# Side-chain changes at a nanobody interface with a Vibrio owensii protein

The target is a peptidoglycan-binding domain-containing protein from Vibrio owensii, possibly a single domain of it: AMGNEIERATLSVGSRGDDVRELQLALNISPDGVFGSGDTLPALIEYQRDHKLTPDGVCGTSTWRSIECEVYGL

The starting binder is a nanobody (VHH) of 120 residues: QVQLVESGGGLVQPGGSLRLSCAASGFLSPHRAMSWVRQAPGEGFEWVSSITGSGRTYDGDSAKGRFTTSRDDAKNTLYLQMSNLQPEDTGVYYCATGRSLATISKYDSWGQGTQVTVSS

Backbone model:
């Protein structure tokens, strides 16, 4: 049960780590854990456009909520 | 509340195959992503694979090329078909679900696990 909201990090170019790997998996790109401008940024912008989010290349609260609904099935 | 129960583990020789099942009881949305995780003796948890409600699969390094994850929503069952098993695959295999594909700390429902032992 999802009794507690788990706050997620806001990710953007330069972010690194496991949260970036999780985002990269959700975007269906190589999960190297490095949010670069070559693949992760354009993939995120494409996801944001496809899901009627602001295509700002920043994975914040609105983008994570969309991923939770669309990918995790929450 | 969902309860997850794994089965199908056992003793197998290197190169062998096993099919693990995870039966869900209680409520589990057919849209929920589900995951397999394993723990070798004396080790931490390792993400093995995940599958979304639409059937898209994601494999960790240990699963690529050898393991196939599937789901049967009519039976509320998740499967892991393992092939070409090696001693390093020995461990307890769990099914889980939660707020992530591969971030184990965000799983909130876990089965009790089924033992897989690969030994000659």
């Amino acid at each position: 049960a999802m009794g507690n909201e788990i706050e997620r990090a806001t990710l953007s170019v330069g972010s690194r780590g496991d949260d970036v790997r999780e985002l990269q998996l959700a975007l269906n790109i190589s999960p190297d854990g490095v949010f670069g401008s070559g693949d992760t940024l354009p993939a995120l912008i494409e996801y944001q456009r496809d899901h009627k989010l602001t295509p700002d290349g920043v994975c914040g609260t609105s983008t994570w909520r969309s991923i939770e609904c669309e990918v995790y099935g929450l | 509340q969902v309860q997850l129960v794994e089965s199908g583990g056992g003793l197998v020789q290197p190169g062998g195959s096993l099919r693990l099942s995870c039966a869900a009881s209680g409520f589990l949305s057919p849209h929920r992503a589900m995951s397999w995780v394993r723990q070798a003796p004396g080790e931490g948890f390792e993400w093995v694979s995940s599958i979304t409600g639409s059937g898209r699969t994601y494999d960790g390094d240990s699963a690529k090329g050898r393991f196939t994850t599937s789901r049967d929503d009519a039976k509320n069952t998740l499967y892991l078909q393992m092939s070409n098993l090696q001693p390093e695959d020995t461990g307890v295999y769990y099914c889980a679900t939660g707020r992530s594909l591969a971030t184990i700390s965000k799983y909130d429902s876990w089965g009790q696990g089924t033992q897989v032992t690969v030994s000659s």

The site combines helical target residues E22, L25, A26, V71 and Y72 with loop residues I6, E7, R8, N28, G73 and L74. Numbering runs sequentially along each chain and follows no antibody scheme. All structures and binding effects described here come from computation, and none has been measured.

All three binding loops of the starting nanobody reach the target. In CDR1, R32 rests against target L74, and A33 forms a backbone-to-backbone hydrogen bond with target Y72. In CDR2, R56 hydrogen-bonds to target N28, and Y58 lies against target L25. In CDR3, R99 forms salt bridges with target E5 and E68, while both R99 and K106 sit near the like charge of target R8. The backbone of binder residues 101 to 103 hydrogen-bonds to target E22, and L101 meets target L25, V71 and Y72.

Each candidate alters the baseline, meaning the best binder so far, and is compared with it.

## CDR3 around target E22

With T103Y introduced, the predicted affinity of the binder for the target falls. T103 holds target E22 through both its backbone and its hydroxyl, whereas tyrosine makes neither bond and lies against target D18. Binder S100 picks up a hydrogen bond to target E22, but L101 loses touch with target V71. The large ring probably disturbs the way the loop gathers around the carboxylate, and the starting design remains the baseline.

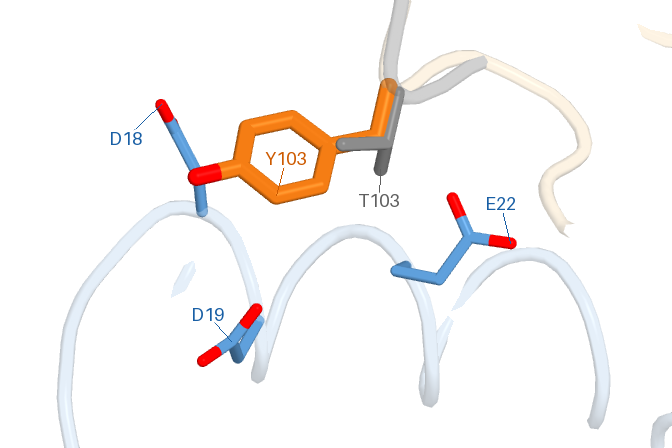
T103Y is shown with target D18, D19 and E22, with the old side chain in gray, the new one in orange and target residues in blue. Dashes in these pictures mark polar contacts in a single prediction; the text counts only contacts that most of the models share.

When S100G is introduced into the baseline, predicted binding improves. Serine and glycine both only graze target E22 and Y72, so the contacts do not explain the gain. Glycine can adopt backbone angles that other residues cannot, which may ease the turn leading into binder L101. S100G is carried forward.

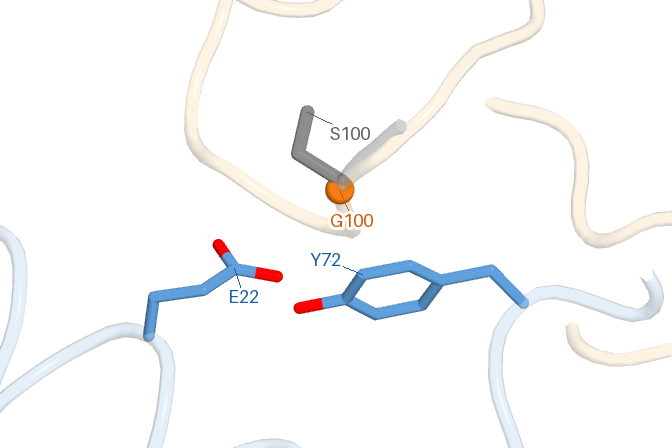
S100G is shown with target E22 and Y72.

## CDR1 and CDR3 near target L74

Assuming the binder acquires R32I, the complex is expected to be less stable. Isoleucine keeps this CDR1 position against target L74, and binder S29 gains a hydrogen bond to the backbone of target G73, so no lost contact accounts for the result. Because L74 ends the target chain as modelled, a long, positively charged neighbor may suit it better than a short hydrophobic one. R32 stays.

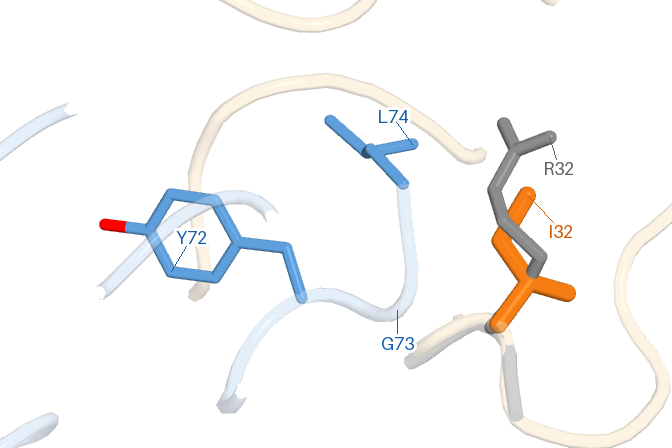
R32I is shown with target Y72, G73 and L74.

With G98S introduced, modelled affinity falls sharply. This CDR3 position makes only marginal contact with target Y72 and L74, before and after. The cause may therefore lie within the binder, where even a small side chain could crowd the base of the loop or alter its shape. The change is dropped.

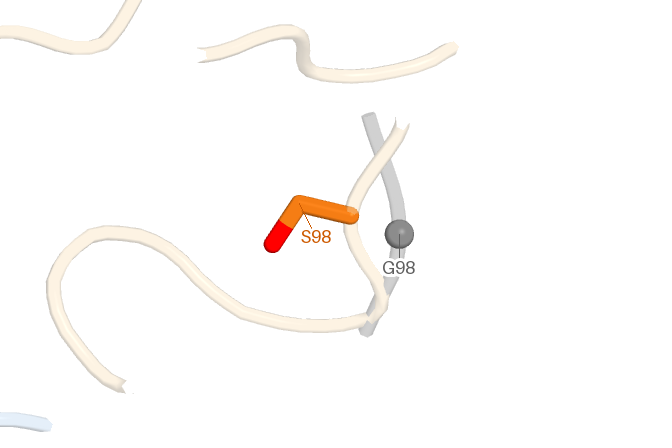
G98S is shown with no target residue close enough to be drawn.

When R99Y is introduced, predicted binding declines. In the baseline, R99 makes a backbone hydrogen bond to target R8, forms a salt bridge with target E68 and leans on target L74. Tyrosine keeps the backbone bond and touches target I6, E68 and L74, but it has no charge to pair with the glutamate. The added packing apparently does not compensate for a bulky, neutral ring here, and the baseline is unchanged.

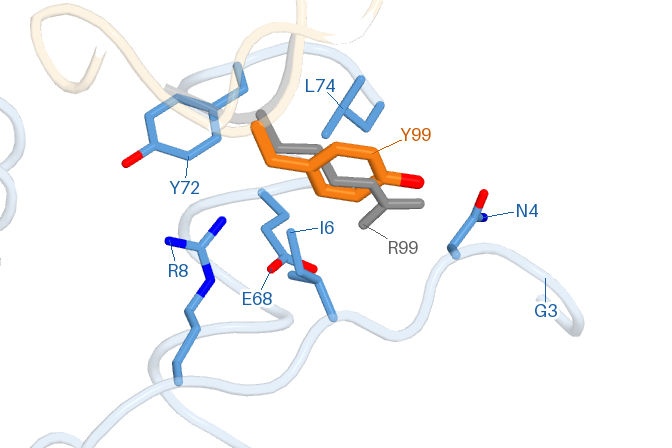
R99Y is shown with target G3, N4, I6, R8, E68, Y72 and L74.

## Loop positions facing target N28, E22 and L74

Assuming the binder acquires R56Q+G100L, the complex is expected to be much less stable. In the baseline, R56 of CDR2 lies against target N28, and G100 of CDR3 skims target E22 and Y72. The candidate cannot be placed reliably on the target, so its contacts are unknown. Crowding by leucine would fit the earlier preference for glycine over serine, but the effects of the two changes cannot be separated. Neither is kept.

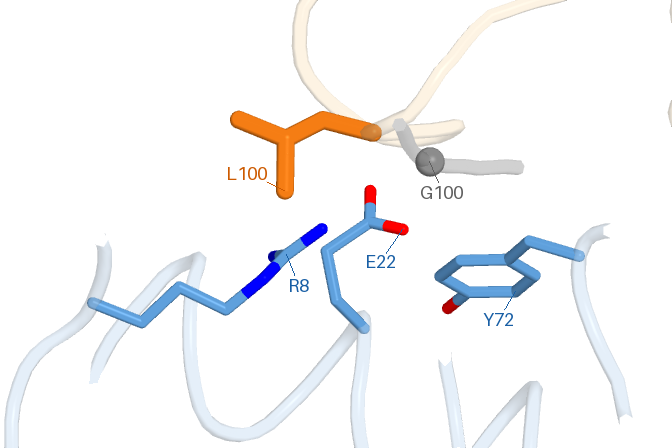
G100L is shown with target R8, E22 and Y72.

With R32Q introduced, computed affinity falls. Glutamine still touches target L74, although the binder shifts its position on the target. Both a hydrophobic and a neutral polar replacement now trail arginine, which suggests that its charge or reach is useful. The baseline retains R32.

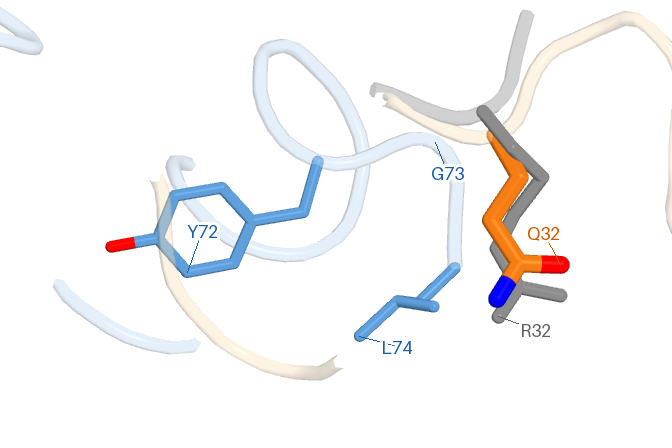
R32Q is shown with target Y72, G73 and L74.

## The hydrophobic patch at target L25, V71 and Y72

When L101F is introduced into CDR3, modelled binding declines. Like leucine, phenylalanine contacts target L25, V71 and Y72 and keeps the backbone bond to target E22. Binder T103 also gains packing against that glutamate. The contacts alone give no reason for the decline, though a broad, flat ring may fit the patch less closely. The change is not kept.

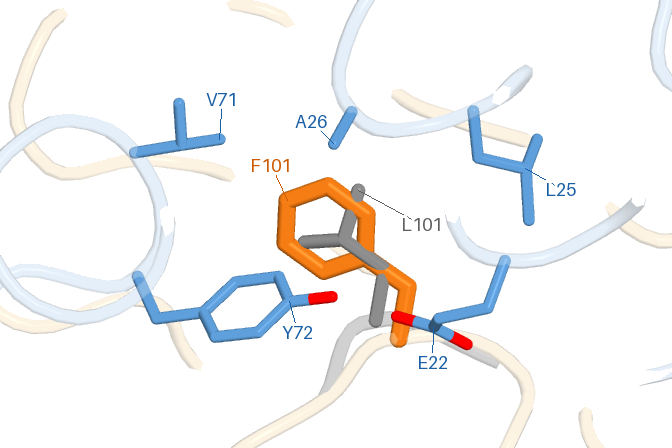
L101F is shown with target E22, L25, A26, V71 and Y72.

Assuming the binder acquires L101I, the complex is predicted to be far less stable. Isoleucine has the same target partners as leucine, while binder K106 loses its contact with target R8. The two side chains are isomers, so shape is a likelier cause than size: branching next to the backbone may strain the segment that holds target E22. L101 stays.

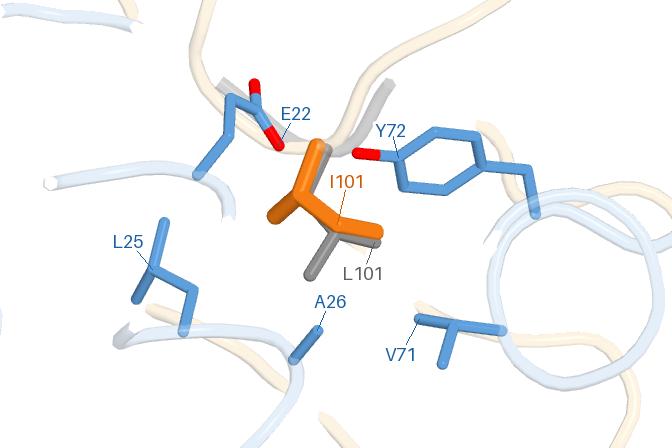
L101I is shown with target E22, L25, A26, V71 and Y72.

## The flanks of the patch, at target G73, R8 and N28

With S29L introduced, predicted affinity drops steeply. S29 in CDR1 only brushes target G73, and the leucine variant yields no dependable arrangement of the complex. A larger, nonpolar side chain may disturb CDR1 at this edge of the site, but there are no new contacts from which to judge. The baseline keeps serine.

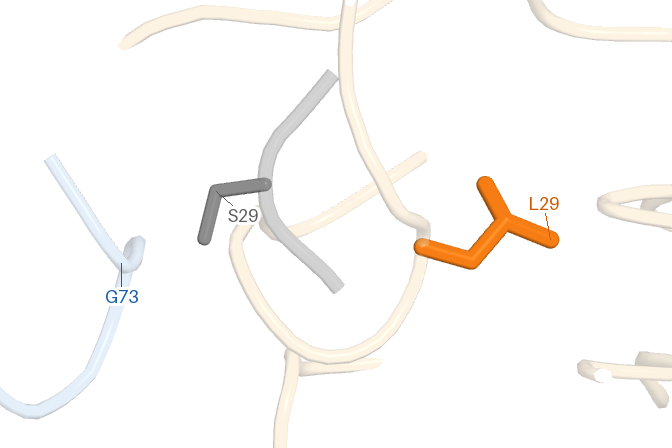
S29L is shown with target G73, with the variant laid onto the earlier design's pose.

When Y58L+R99K is introduced, computed binding declines. Leucine preserves the contact of position 58 with target L25. Lysine keeps the backbone bond to target R8 and lies against target Y72 and L74, but despite its charge it loses the salt bridge with target E68.

Elsewhere, binder S29 bonds to the backbone of target G73, binder T52 and G53 engage target V71, and binder K106 leaves target R8. New contacts thus need not add up to a better design. Neither change can be blamed alone, and both are dropped.

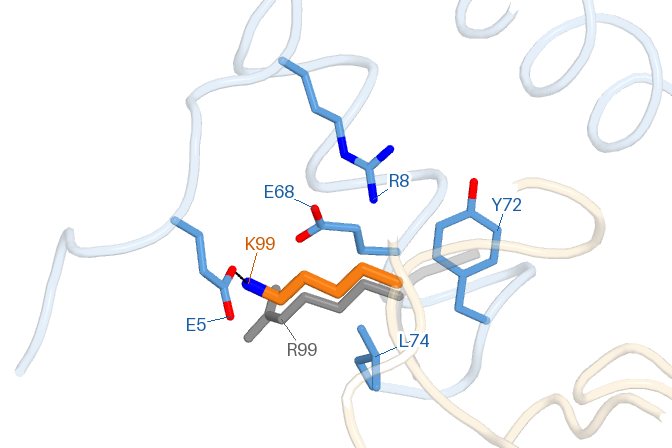
R99K is shown with target E5, R8, E68, Y72 and L74.

Assuming the binder acquires R99V, the complex is expected to be much less stable. Valine retains the backbone bond to target R8 and touches target I6 and L74. The salt bridge with target E68 disappears, as does the packing of binder K106 against target R8. Tyrosine also loses the salt bridge at a smaller cost, so valine's branching near the backbone may impose a further penalty. The baseline is unchanged.

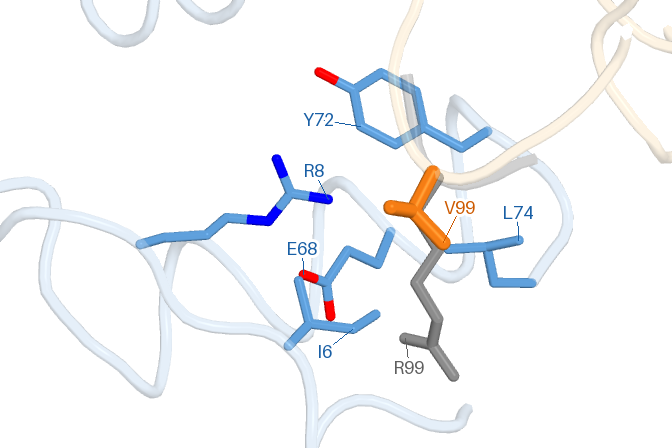
R99V is shown with target I6, R8, E68, Y72 and L74.

With P30S+Y58H introduced, predicted affinity rises. Position 30 in CDR1 has no lasting contact with the target as either proline or serine. In CDR2, histidine keeps the packing against target L25, adds a hydrogen bond to that residue's backbone and reaches target N28. Binder R56 also bonds to the backbone of target L25, while binder T52 packs against target V71 and G53 pairs with it backbone to backbone.

A compact ring with hydrogen-bonding nitrogens plausibly suits this boundary between nonpolar and polar surface. However, removing proline could also relax CDR1, and no candidate isolates either change. Both are carried forward alongside S100G.

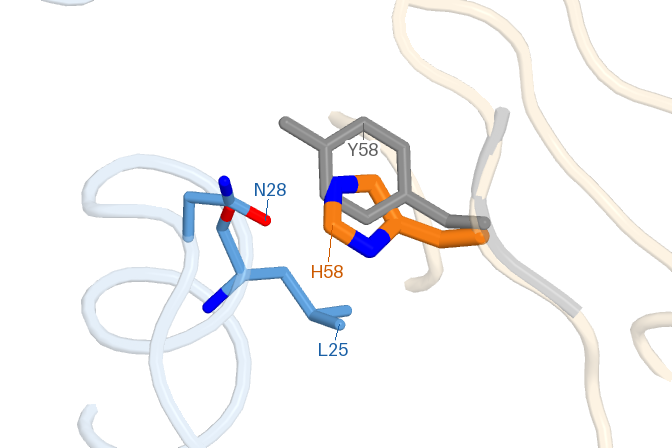
Y58H is shown with target L25 and N28.

## CDR3 between target E22 and R8

When T103A is introduced into the baseline, predicted binding holds steady. Alanine gives up the side-chain hydrogen bond to target E22, but it keeps the backbone bond and rests against the glutamate. Since tyrosine loses both bonds and fares worse, the backbone bond appears to be the more important one. With no clear gain, T103 stays.

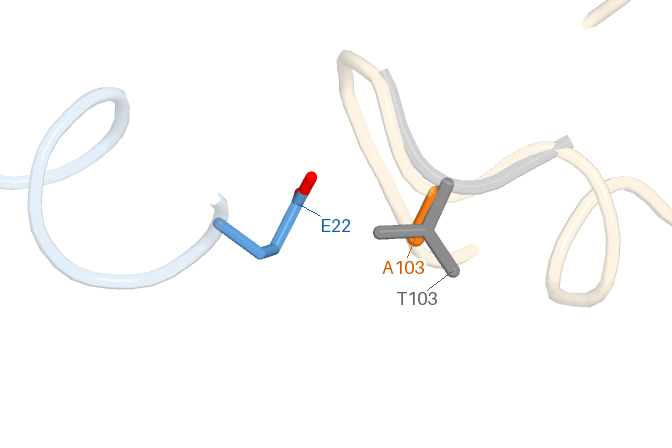
T103A is shown with target E22.

Assuming the binder acquires G98A, the modelled complex is far less stable. Glycine makes scant contact with target Y72 and L74, yet adding one methyl group leaves the binder without a reliable placement. As with serine, this points to a need for space or for a backbone shape peculiar to glycine. The change is dropped.

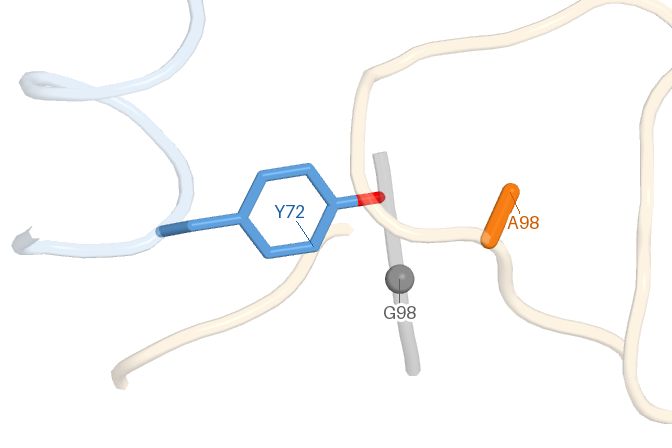
G98A is shown with target Y72.

With G98I introduced, computed affinity falls sharply. No trustworthy complex emerges to compare with glycine's light contact with target Y72 and L74. Small polar, small nonpolar and large nonpolar replacements all carry a heavy cost, suggesting that the difficulty is having a side chain here at all. G98 stays.

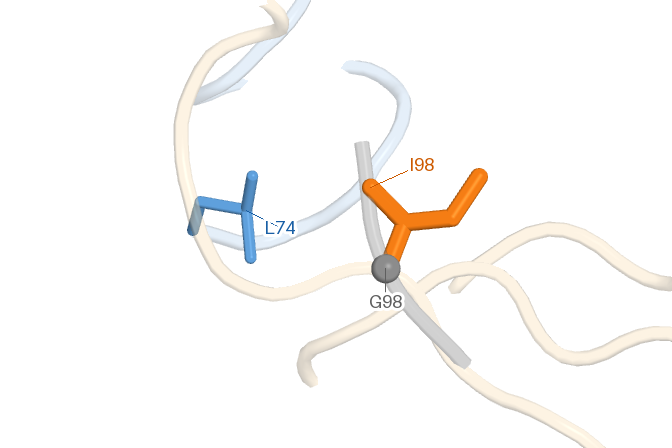
G98I is shown with target L74, with the variant laid onto the earlier design's pose.

When R99G is introduced, predicted binding improves. Glycine keeps only the backbone hydrogen bond to target R8. The salt bridge with target E68 is gone, and neither position 99 nor binder R32 now packs against target L74, so the contacts do not explain the gain.

One reading is that a side chain here constrains the loop, at a cost that arginine partly repays through its salt bridge and that tyrosine and valine do not. Relief of repulsion from target R8 cannot be the whole explanation, because those two neutral residues also remove the charge. R99G is kept.

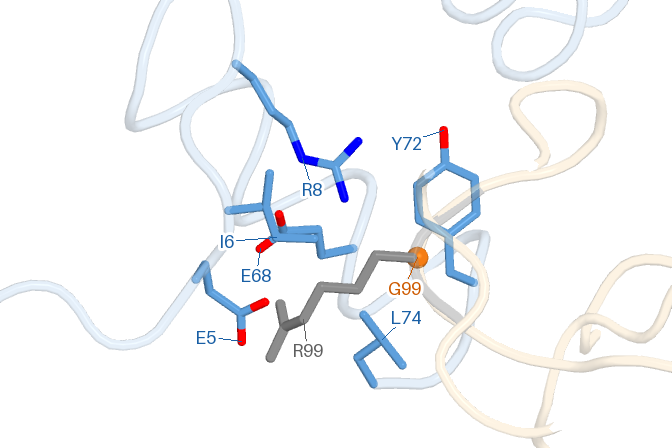
R99G is shown with target E5, I6, R8, E68, Y72 and L74.

## The interface as a whole

The best design overall carries P30S+Y58H+R99G+S100G: QVQLVESGGGLVQPGGSLRLSCAASGFLSSHRAMSWVRQAPGEGFEWVSSITGSGRTHDGDSAKGRFTTSRDDAKNTLYLQMSNLQPEDTGVYYCATGGGLATISKYDSWGQGTQVTVSS

Its predicted binding is far better than that of the starting nanobody, and its interface is modelled with confidence.

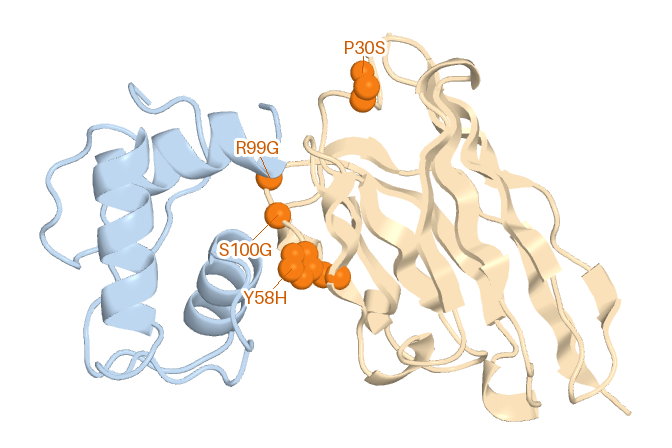
The whole final complex is shown with the target in pale blue, the binder in pale orange and the side chains that differ from the start as orange spheres.

The predictions favor a binder whose CDR3 engages this target largely through its backbone, with G99 bonding to target R8 and residues 101 to 103 to target E22. Glycine is the preferred residue among those tried at 98, 99 and 100. Position 101 does best with leucine, which lies against target L25 and Y72, and position 103 suits a small residue such as threonine or alanine. Binder K106, never varied, rests on target I6 and R8 and bonds to the backbone of target E7.

In CDR2, the favored design has polar side chains that both pack and hydrogen-bond: R56 and H58 each meet target N28 and the backbone of target L25, and R56 also reaches the backbone of target A26. Histidine is supported only in combination with binder S30. In CDR1, A33 pairs with the backbone of target Y72, and arginine is preferred at 32, where it ends up against target G73.

The predictions argue against a side chain at binder position 98, valine or tyrosine at 99, isoleucine or phenylalanine at 101, tyrosine at 103 and leucine at 29. They favor leaving CDR3 room to make its backbone hydrogen bonds over adding hydrophobic bulk or preserving every salt bridge.